A cysteine, lying just past the end of a strand, marked one edge of the binding site on this isochorismatase family protein from Coprobacillus cateniformis. The binder was a nanobody, numbered here sequentially rather than by an antibody scheme.

Target: MLVYHLQTVIEKHYPNSFYETNLHHKLIESEITELVVCGMMTHIYIDTTVRAAKDYGYQITLISDGCATKDLEWNGVTLPATLIQNVYMASLNKKFANVILSSEIV

Starting nanobody: QVQLQESGGGLVQAGGSLRLSCAASGTSFSFSGMGWYRQAPGKERELVASITSRGRPKYADSVKGRFTISRDNAKNTVYLQMNSLKPEDTAVYYCAVNRAIIIAGAHLERYWGQGTQVTVSS

Here is the predicted structure of the unmutated complex.
Amino acid sequence: MLVYHLQTVIEKHYPNSFYETNLHHKLIESEITELVVCGMMTHIYIDTTVRAAKDYGYQITLISDGCATKDLEWNGVTLPATLIQNVYMASLNKKFANVILSSEIV
Amino acid sequence: QVQLQESGGGLVQAGGSLRLSCAASGTSFSFSGMGWYRQAPGKERELVASITSRGRPKYADSVKGRFTISRDNAKNTVYLQMNSLKPEDTAVYYCAVNRAIIIAGAHLERYWGQGTQVTVSS
């Protein structure tokens, strides 16, 4: 039994992976309607890309323990990374993506 | 590493039925679309049926009502039940798995099986 593997890599220049790229076109060409999303940072690249993908109509699975963010500072107050991570996952879950743990992929 | 193993093809009389299976191994495709394509001699490969990770099927007009796609995520397997077969269904049938992983850019992948021959005699 043999497998032919074809891969296309699309680079981005902005947090939103769809903005000024051919990603949507390539997904249509490949007949892809479902996306798996992970990476960093949760509060920028993940947030913007997931919301854009939902607006295009994709089904999104977001791997929460495959995402990371950092402490943020606003007006001298440190916002812990764990709080930021939880807020963004809660905000994105159900409405925009199915948020799961990587253990659920296996 | 990734393997797609197809089975269930063969020779059948018109009006008959066949069930194709494709088991994927080497990675999980539980969150990816899976599907069947076919290619008859002298024709381009065409989508026959696809199914989302949540079980939503899509069919080519030429097979709608006769073919049923299903999947078993626990077994990482996709099936195609082909009923009321016609000679024009004769083709090599290919299993495919499509996934898009968005991590530091986008990675679009398609995996193909080697194909299984389905021949429908009149």
């Amino acid at each position: 039994m043999l497998v032919y593997h074809l891969q296309t890599v699309i680079e981005k220049h902005y947090p939103n992976s769809f903005y000024e790229t051919n990603l949507h076109h390539k997904l249509i060409e490949s007949e892809i309607t479902e996306l798996v999303v992970c990476g960093m940072m949760t509060h920028i690249y993940i947030d913007t890309t997931v919301r854009a993908a939902k607006d295009y109509g994709y089904q999104i699975t977001l791997i929460s323990d495959g995402c990371a963010t950092k402490d943020l500072e606003w007006n001298g107050v440190t916002l812990p990374a764990t709080l930021i991570q939880n807020v963004y996952m809660a905000s994105l879950n159900k409405k925009f993506a199915n948020v799961i743990l990587s253990s659920e992929i296996v | 590493q990734v393997q797609l193993q197809e089975s269930g093809g063969g020779l059948v009389q018109a009006g008959g039925s066949l069930r194709l299976s494709c088991a994927a191994s080497g990675t999980s495709f539980s969150f990816s679309g899976m599907g069947w394509y076919r290619q008859a001699p002298g024709k381009e490969r065409e989508l026959v049926a696809s199914i989302t990770s949540r079980g939503r099927p899509k069919y080519a007009d030429s097979v709608k009502g006769r073919f049923t796609i299903s999947r078993d995520n626990a077994k990482n397997t996709v099936y195609l039940q082909m009923n009321s077969l016609k000679p024009e269904d004769t083709a090599v049938y290919y299993c495919a798995v499509n996934r898009a992983i968005i991590i530091a850019g986008a990675h679009l992948e398609r995996y193909w099986g080697q194909g299984t021959q389905v021949t429908v005699s009149s």

All structures and effects on binding described here came from computation, not experiment.

In the starting design, which served as the first lead, CDR3 and the framework after it paired backbone to backbone with two target segments, Tyr4 to Ile10 and Val36 to Cys38. Each step altered the current lead, and replaced residues always belong to the nanobody.

The first step changed Ile103 to Ser and Leu108 to Ile in CDR3. Ile103 had rested on the target's Cys38, while Leu108 paired with the backbone of target Thr8 and lay against Lys26, Leu27 and Ile32. With both in place, the target was predicted to be engaged better, and this became the current lead. Ser103 kept the Cys38 contact and added a backbone hydrogen bond to target Lys12, while Ile108 gave up only Ile32. The added bond may have helped, though neither replacement was tested alone.

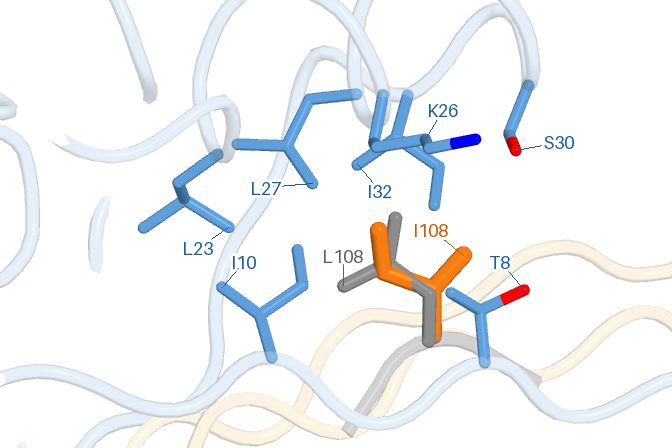
Leu108 to Ile near target Thr8, Lys26, Leu27 and Ile32, with the old side chain gray, the new one orange and target residues blue. In every panel, a dashed line is a polar contact in that particular model; the text counts only contacts that most of the models share.

Next came Ile101 to Val and Tyr111 to Leu in CDR3. Ile101 had grazed the target's Val36, and Tyr111 had covered its Val3 and His5. The variant's predicted affinity sank below the current lead's. Val101 remained peripheral and Leu111 kept both partners, so the contacts explained little; a flat ring may cover this strand better.

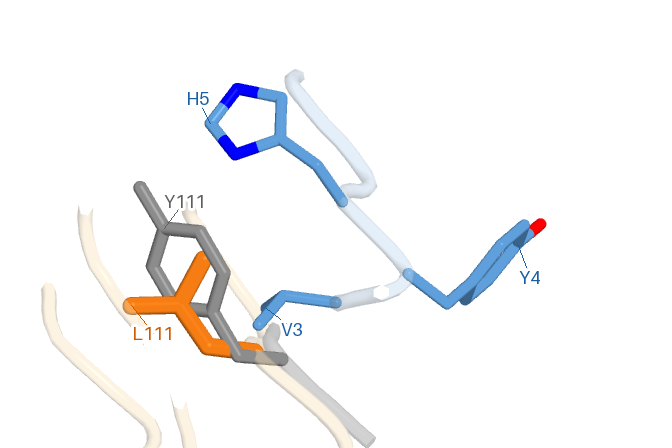
Tyr111 to Leu beside target Val3, Tyr4 and His5.

The following step changed Gly33 to Thr in CDR1 and Gly105 to Ser in CDR3. The glycines had only brushed the target's Glu34 and Ile10, respectively. The pair enhanced computed affinity and was carried forward. Both new residues touched the target lightly, but the nanobody's Lys58 gained a salt bridge to target Glu31 and its Leu47 settled against that glutamate, while its Tyr37 let go. This rearrangement, or stiffer loops without the glycines, may account for the gain.

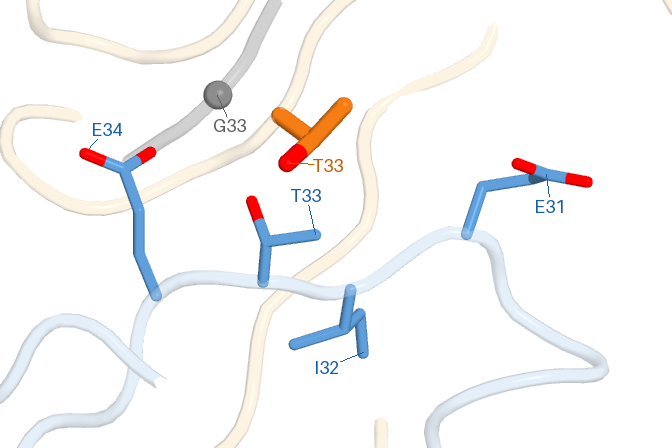
Gly33 to Thr beside target Glu31, Ile32, Thr33 and Glu34.

Ile108 to His was then combined with Glu109 to Thr. Ile108 had nestled among the target's Ile10, Lys26 and Leu27, and Glu109 had leaned on its His5. Modelled engagement was far worse than the current lead's. No reliable binding geometry emerged, perhaps because a polar ring suited the greasy patch less than leucine or isoleucine.

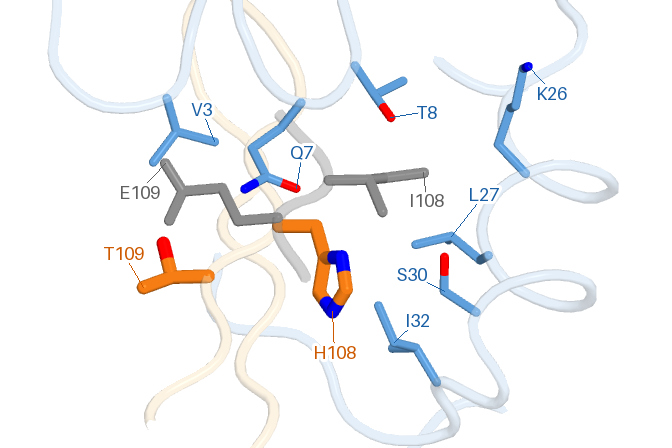
Ile108 to His and Glu109 to Thr, with target Gln7, Thr8, Lys26 and Leu27.

Another step made Ser103 to Leu and Ala104 to Phe. Ser103 had held the target's Lys12 and Cys38, whereas Ala104 scarcely reached Lys12. Predicted affinity fell far below the current lead's. Phe104 found target Met40 and Leu103 stayed on Cys38, but the Lys12 hydrogen bond vanished. The added hydrophobic contact apparently could not pay for disturbing this part of the loop.

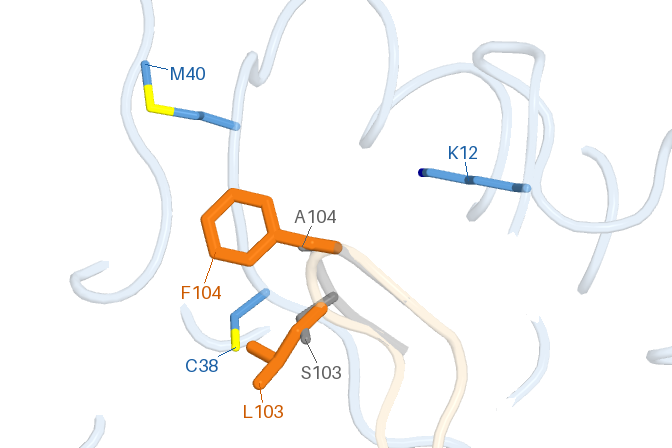
Ser103 to Leu and Ala104 to Phe, with target Lys12, Cys38 and Met40.

Ser28 to Tyr in CDR1 came with Ala100 to His in CDR3. Ser28 had hydrogen-bonded to the backbone of target Val106, and Ala100 had sat against target Ile32 while pairing with Val36. The replacements sharply reduced computed affinity. The complex could not be modelled with confidence; histidine may have been too large for the alanine's place, although the tyrosine could share the blame.

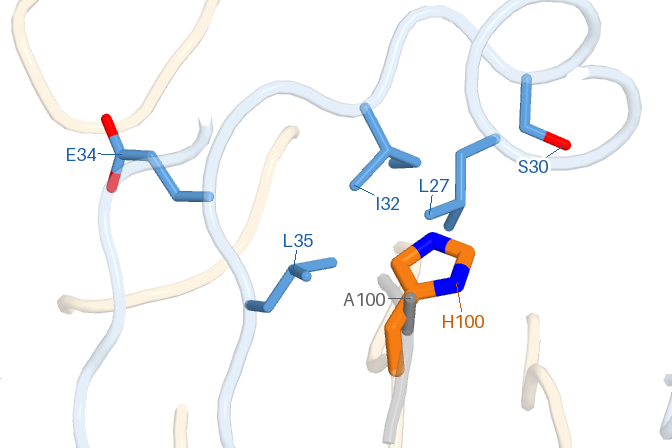
Ala100 to His among target Leu27, Ile32 and Leu35.

The next replacements were Phe31 to Ala in CDR1 and Tyr111 to Glu. Phe31 had lain on the target's Val36, Thr61 and Ile105, and Tyr111 on its Val3 and His5. With these in place, the target was predicted to be held far less well. Ala31 hardly reached its patch, Glu111 hydrogen-bonded to His5 but left Val3, and the nanobody's Lys58 lost its salt bridge. Removing two rings probably cost too much nonpolar contact.

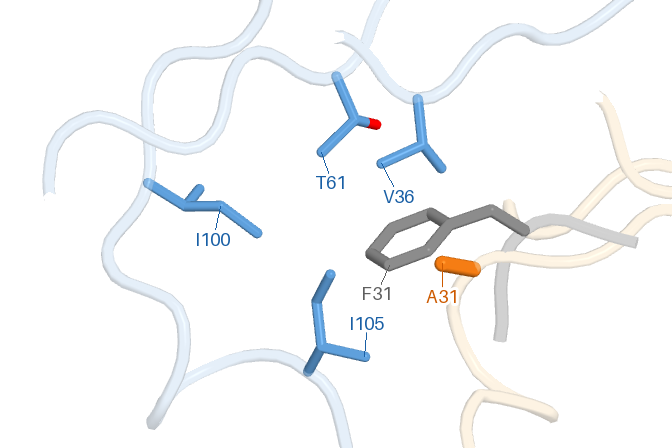
Phe31 to Ala facing target Val36, Thr61, Ile100 and Ile105.

Ser103 to Ile was paired with Ala106 to Ile. The serine had linked to the target's Lys12 and Cys38, while the alanine paired with its Ile10 and touched Leu23. The variant's expected affinity dropped far below the current lead's. It had no dependable placement. Since the starting design had docked with Ile103, crowding at 106 was the likelier cause.

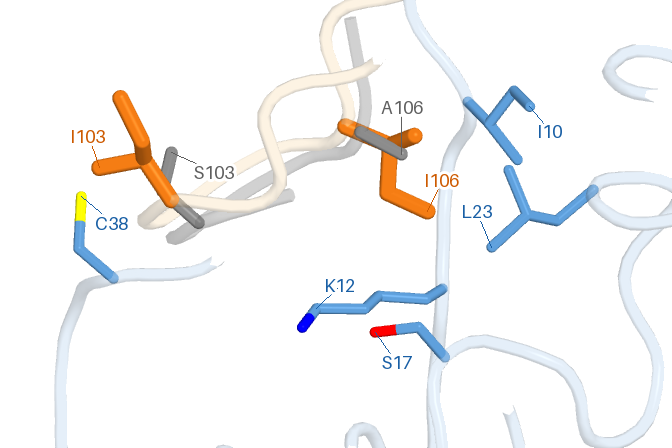
Ala106 to Ile and Ser103 to Ile, with target Ile10, Lys12, Leu23 and Cys38.

Ala100 to Gly then accompanied Ser103 to Ile, altering the residues that met target Ile32 and Val36, and target Lys12 and Cys38, respectively. The combination greatly reduced predicted affinity. Again the docking was uncertain. Glycine removes a methyl group and loosens the backbone, which may have weakened strand pairing just as the serine was lost.

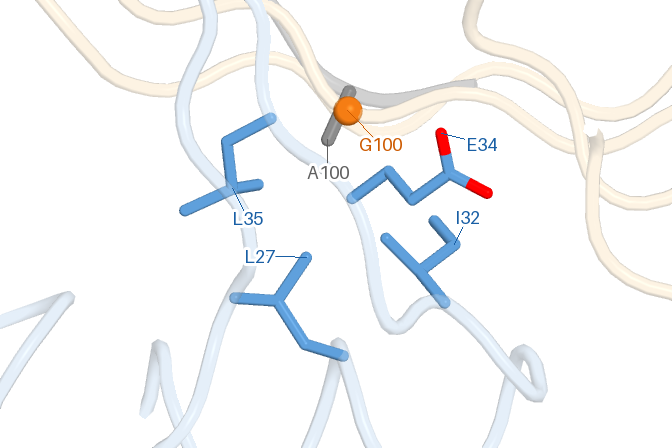
Ala100 to Gly near target Leu27, Ile32 and Leu35.

A further step made Ser28 to Thr and, in CDR2, Arg56 to Ala. Ser28 had bonded to the backbone of target Val106, and Arg56 had skimmed target Gln59. In the model, the target was engaged about as well as by the current lead, which was retained. Thr28, also a small hydroxyl residue, preserved the bond. Ala56 made no lasting contact, suggesting that the arginine had contributed little.

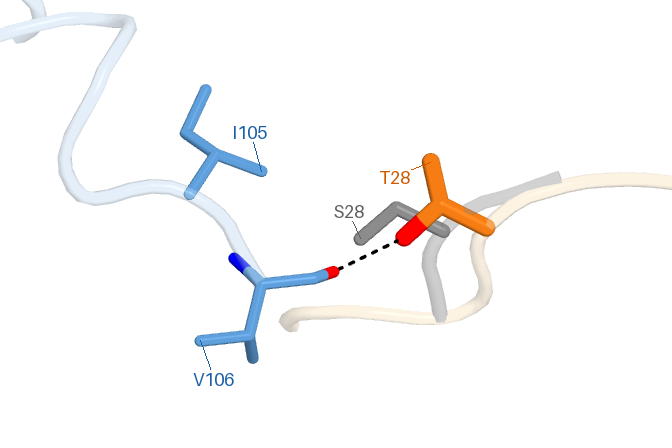
Ser28 to Thr beside target Ile105 and Val106.

Glu109 to Asn was tried with Tyr111 to Leu. Both old residues had rested on the target's His5, and the tyrosine also on its Val3. Computed affinity sank below the current lead's. Asn109 left His5, Leu111 kept only His5, and the nanobody's Lys58 lost its salt bridge. Thinner coverage of the target's first strand was a plausible cause.

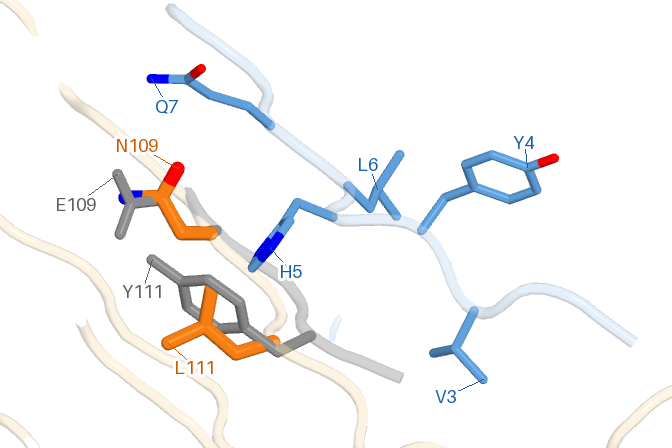
Tyr111 to Leu and Glu109 to Asn along target Val3, His5 and Gln7.

Then came Ala100 to Pro and His107 to Tyr. Ala100 had paired with target Val36, and His107 had hydrogen-bonded to target Gln7 while touching Val9. The replacements cut predicted affinity severely. No convincing complex formed. Proline lacks the amide hydrogen used in strand pairing, a likely problem at 100, though the tyrosine's part was unresolved.

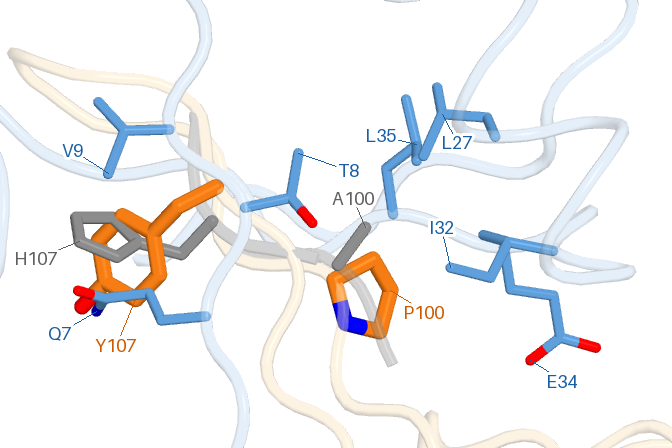
Ala100 to Pro and His107 to Tyr, with target Gln7, Val9, Ile32 and Leu35.

The next step changed His107 to Arg and Glu109 to Asp. His107 had met the target's Gln7 and Val9, and Glu109 its His5. With this pair, modelled engagement was better, and the variant became the current lead. Arg107 made only glancing contacts, but Asp109 hydrogen-bonded to both His5 and Gln7. The shorter acid seemed well placed to bridge them, although its effect was not isolated.

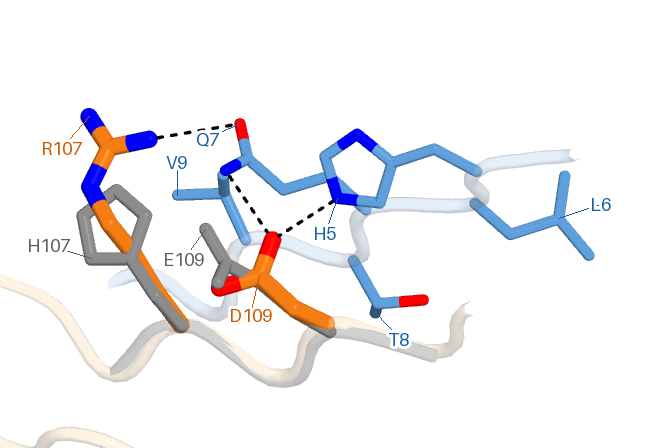
Glu109 to Asp and His107 to Arg along target His5, Gln7 and Val9.

Arg54 to Phe in CDR2 was joined by Arg99 to Ile in CDR3. Arg54 had hydrogen-bonded to target Gln59, and Arg99 had just reached target Ile32. The variant's predicted affinity fell below the current lead's. Phe54 could only lean on Gln59, Ile99 found no stable partner, and the nanobody's Thr33 lost its hold on target Glu31. The lost polar contacts may explain the decline.

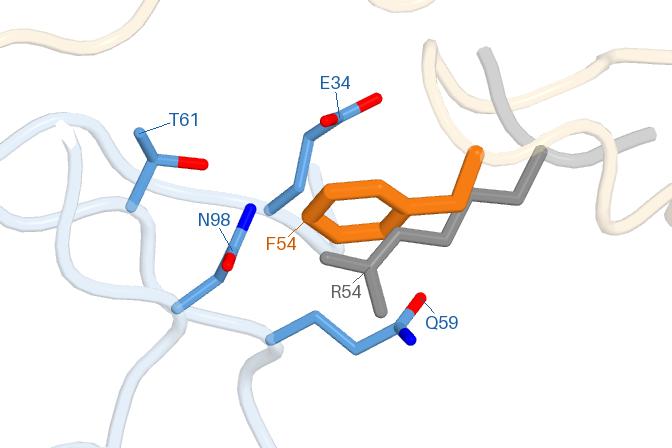
Arg54 to Phe near target Glu34, Gln59 and Thr61.

Thr33 to Pro was combined with Asp109 to Tyr. In the current lead, Thr33 bonded to the backbone of target Glu31, and Asp109 bridged target His5 and Gln7. The pair strongly reduced computed affinity. Pro33 lay against Glu31 and Ile32 without that bond, and Tyr109 held Gln7 but not His5. Weakening two separate polar anchors probably outweighed the new packing.

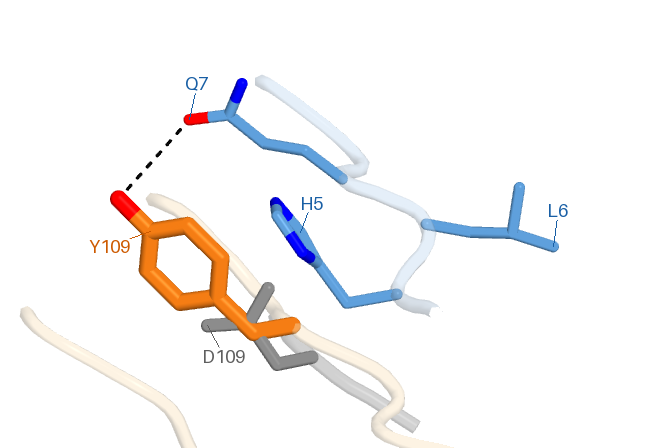
Asp109 to Tyr beside target His5, Leu6 and Gln7.

Ser103 to Tyr and Ala106 to Pro followed, at residues that had met the target's Lys12 and Cys38, and its Ile10 and Leu23, respectively. The target was predicted to be engaged far worse. Pro106 kept a backbone bond to Ile10, while Tyr103 spread over target Cys38 and Gly39 but lost the Lys12 bond. Bulk and rigidity may have strained the loop.

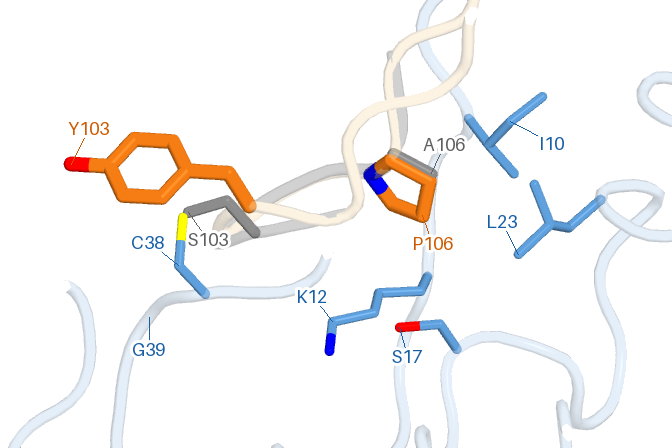
Ala106 to Pro and Ser103 to Tyr, with target Ile10, Lys12, Leu23 and Cys38.

Ser103 to Leu was also tried with Ala106 to Met, again replacing the partners of target Lys12 and Cys38 and of target Ile10 and Leu23. Expected affinity lay far below the current lead's. No trustworthy arrangement was found, consistent with limited room at these positions, though 106 was never changed without 103.

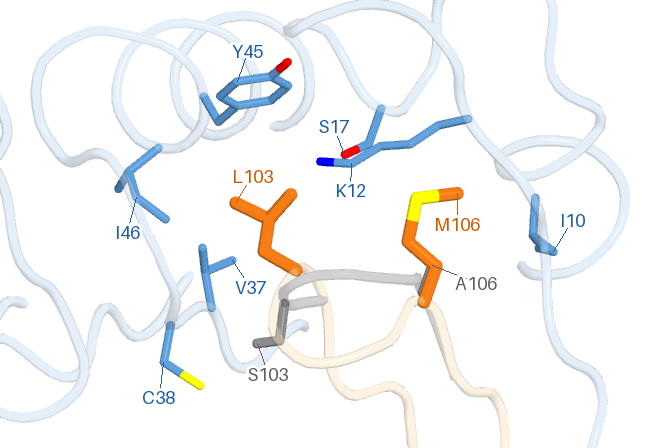
Ala106 to Met and Ser103 to Leu, with target Ile10, Lys12 and Cys38.

The best design overall carried Gly33 to Thr, Ile103 to Ser, Gly105 to Ser, His107 to Arg, Leu108 to Ile and Glu109 to Asp. It was predicted to bind far better than the start, through a confidently modelled interface.

Final nanobody: QVQLQESGGGLVQAGGSLRLSCAASGTSFSFSTMGWYRQAPGKERELVASITSRGRPKYADSVKGRFTISRDNAKNTVYLQMNSLKPEDTAVYYCAVNRAIISASARIDRYWGQGTQVTVSS

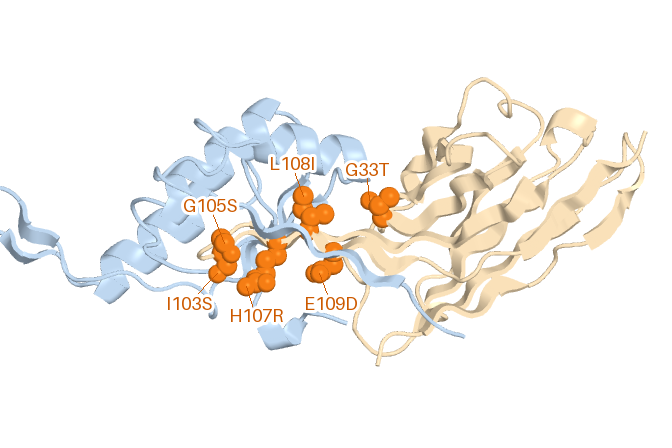
The whole final complex, with the target pale blue, the nanobody pale orange and side chains that differ from the start as orange spheres.

The predictions favored a binder whose backbone paired with the target's Tyr4, Leu6, Thr8, Ile10, Val36 and Cys38. Along that stretch they favored alanine at binder positions 100 and 106, serine at 103, an aliphatic residue at 108 against target Lys26 and Leu27, and aspartate at 109 between target His5 and Gln7. Aromatic rings suited 31, over target Val36, Thr61 and Ile105, and 111, over target Val3 and His5. At the rim, the binder's Thr33 and Lys58 held target Glu31 and its Arg54 held target Gln59, while either serine or threonine served at 28.

Because replacements always came in pairs, the warnings for single positions remain inferences. The predictions disfavored bulk at 100, 103 and 106, glycine at 100, proline at 33, 100 or 106, a polar ring at 108, and the loss of either aromatic ring at 31 or 111.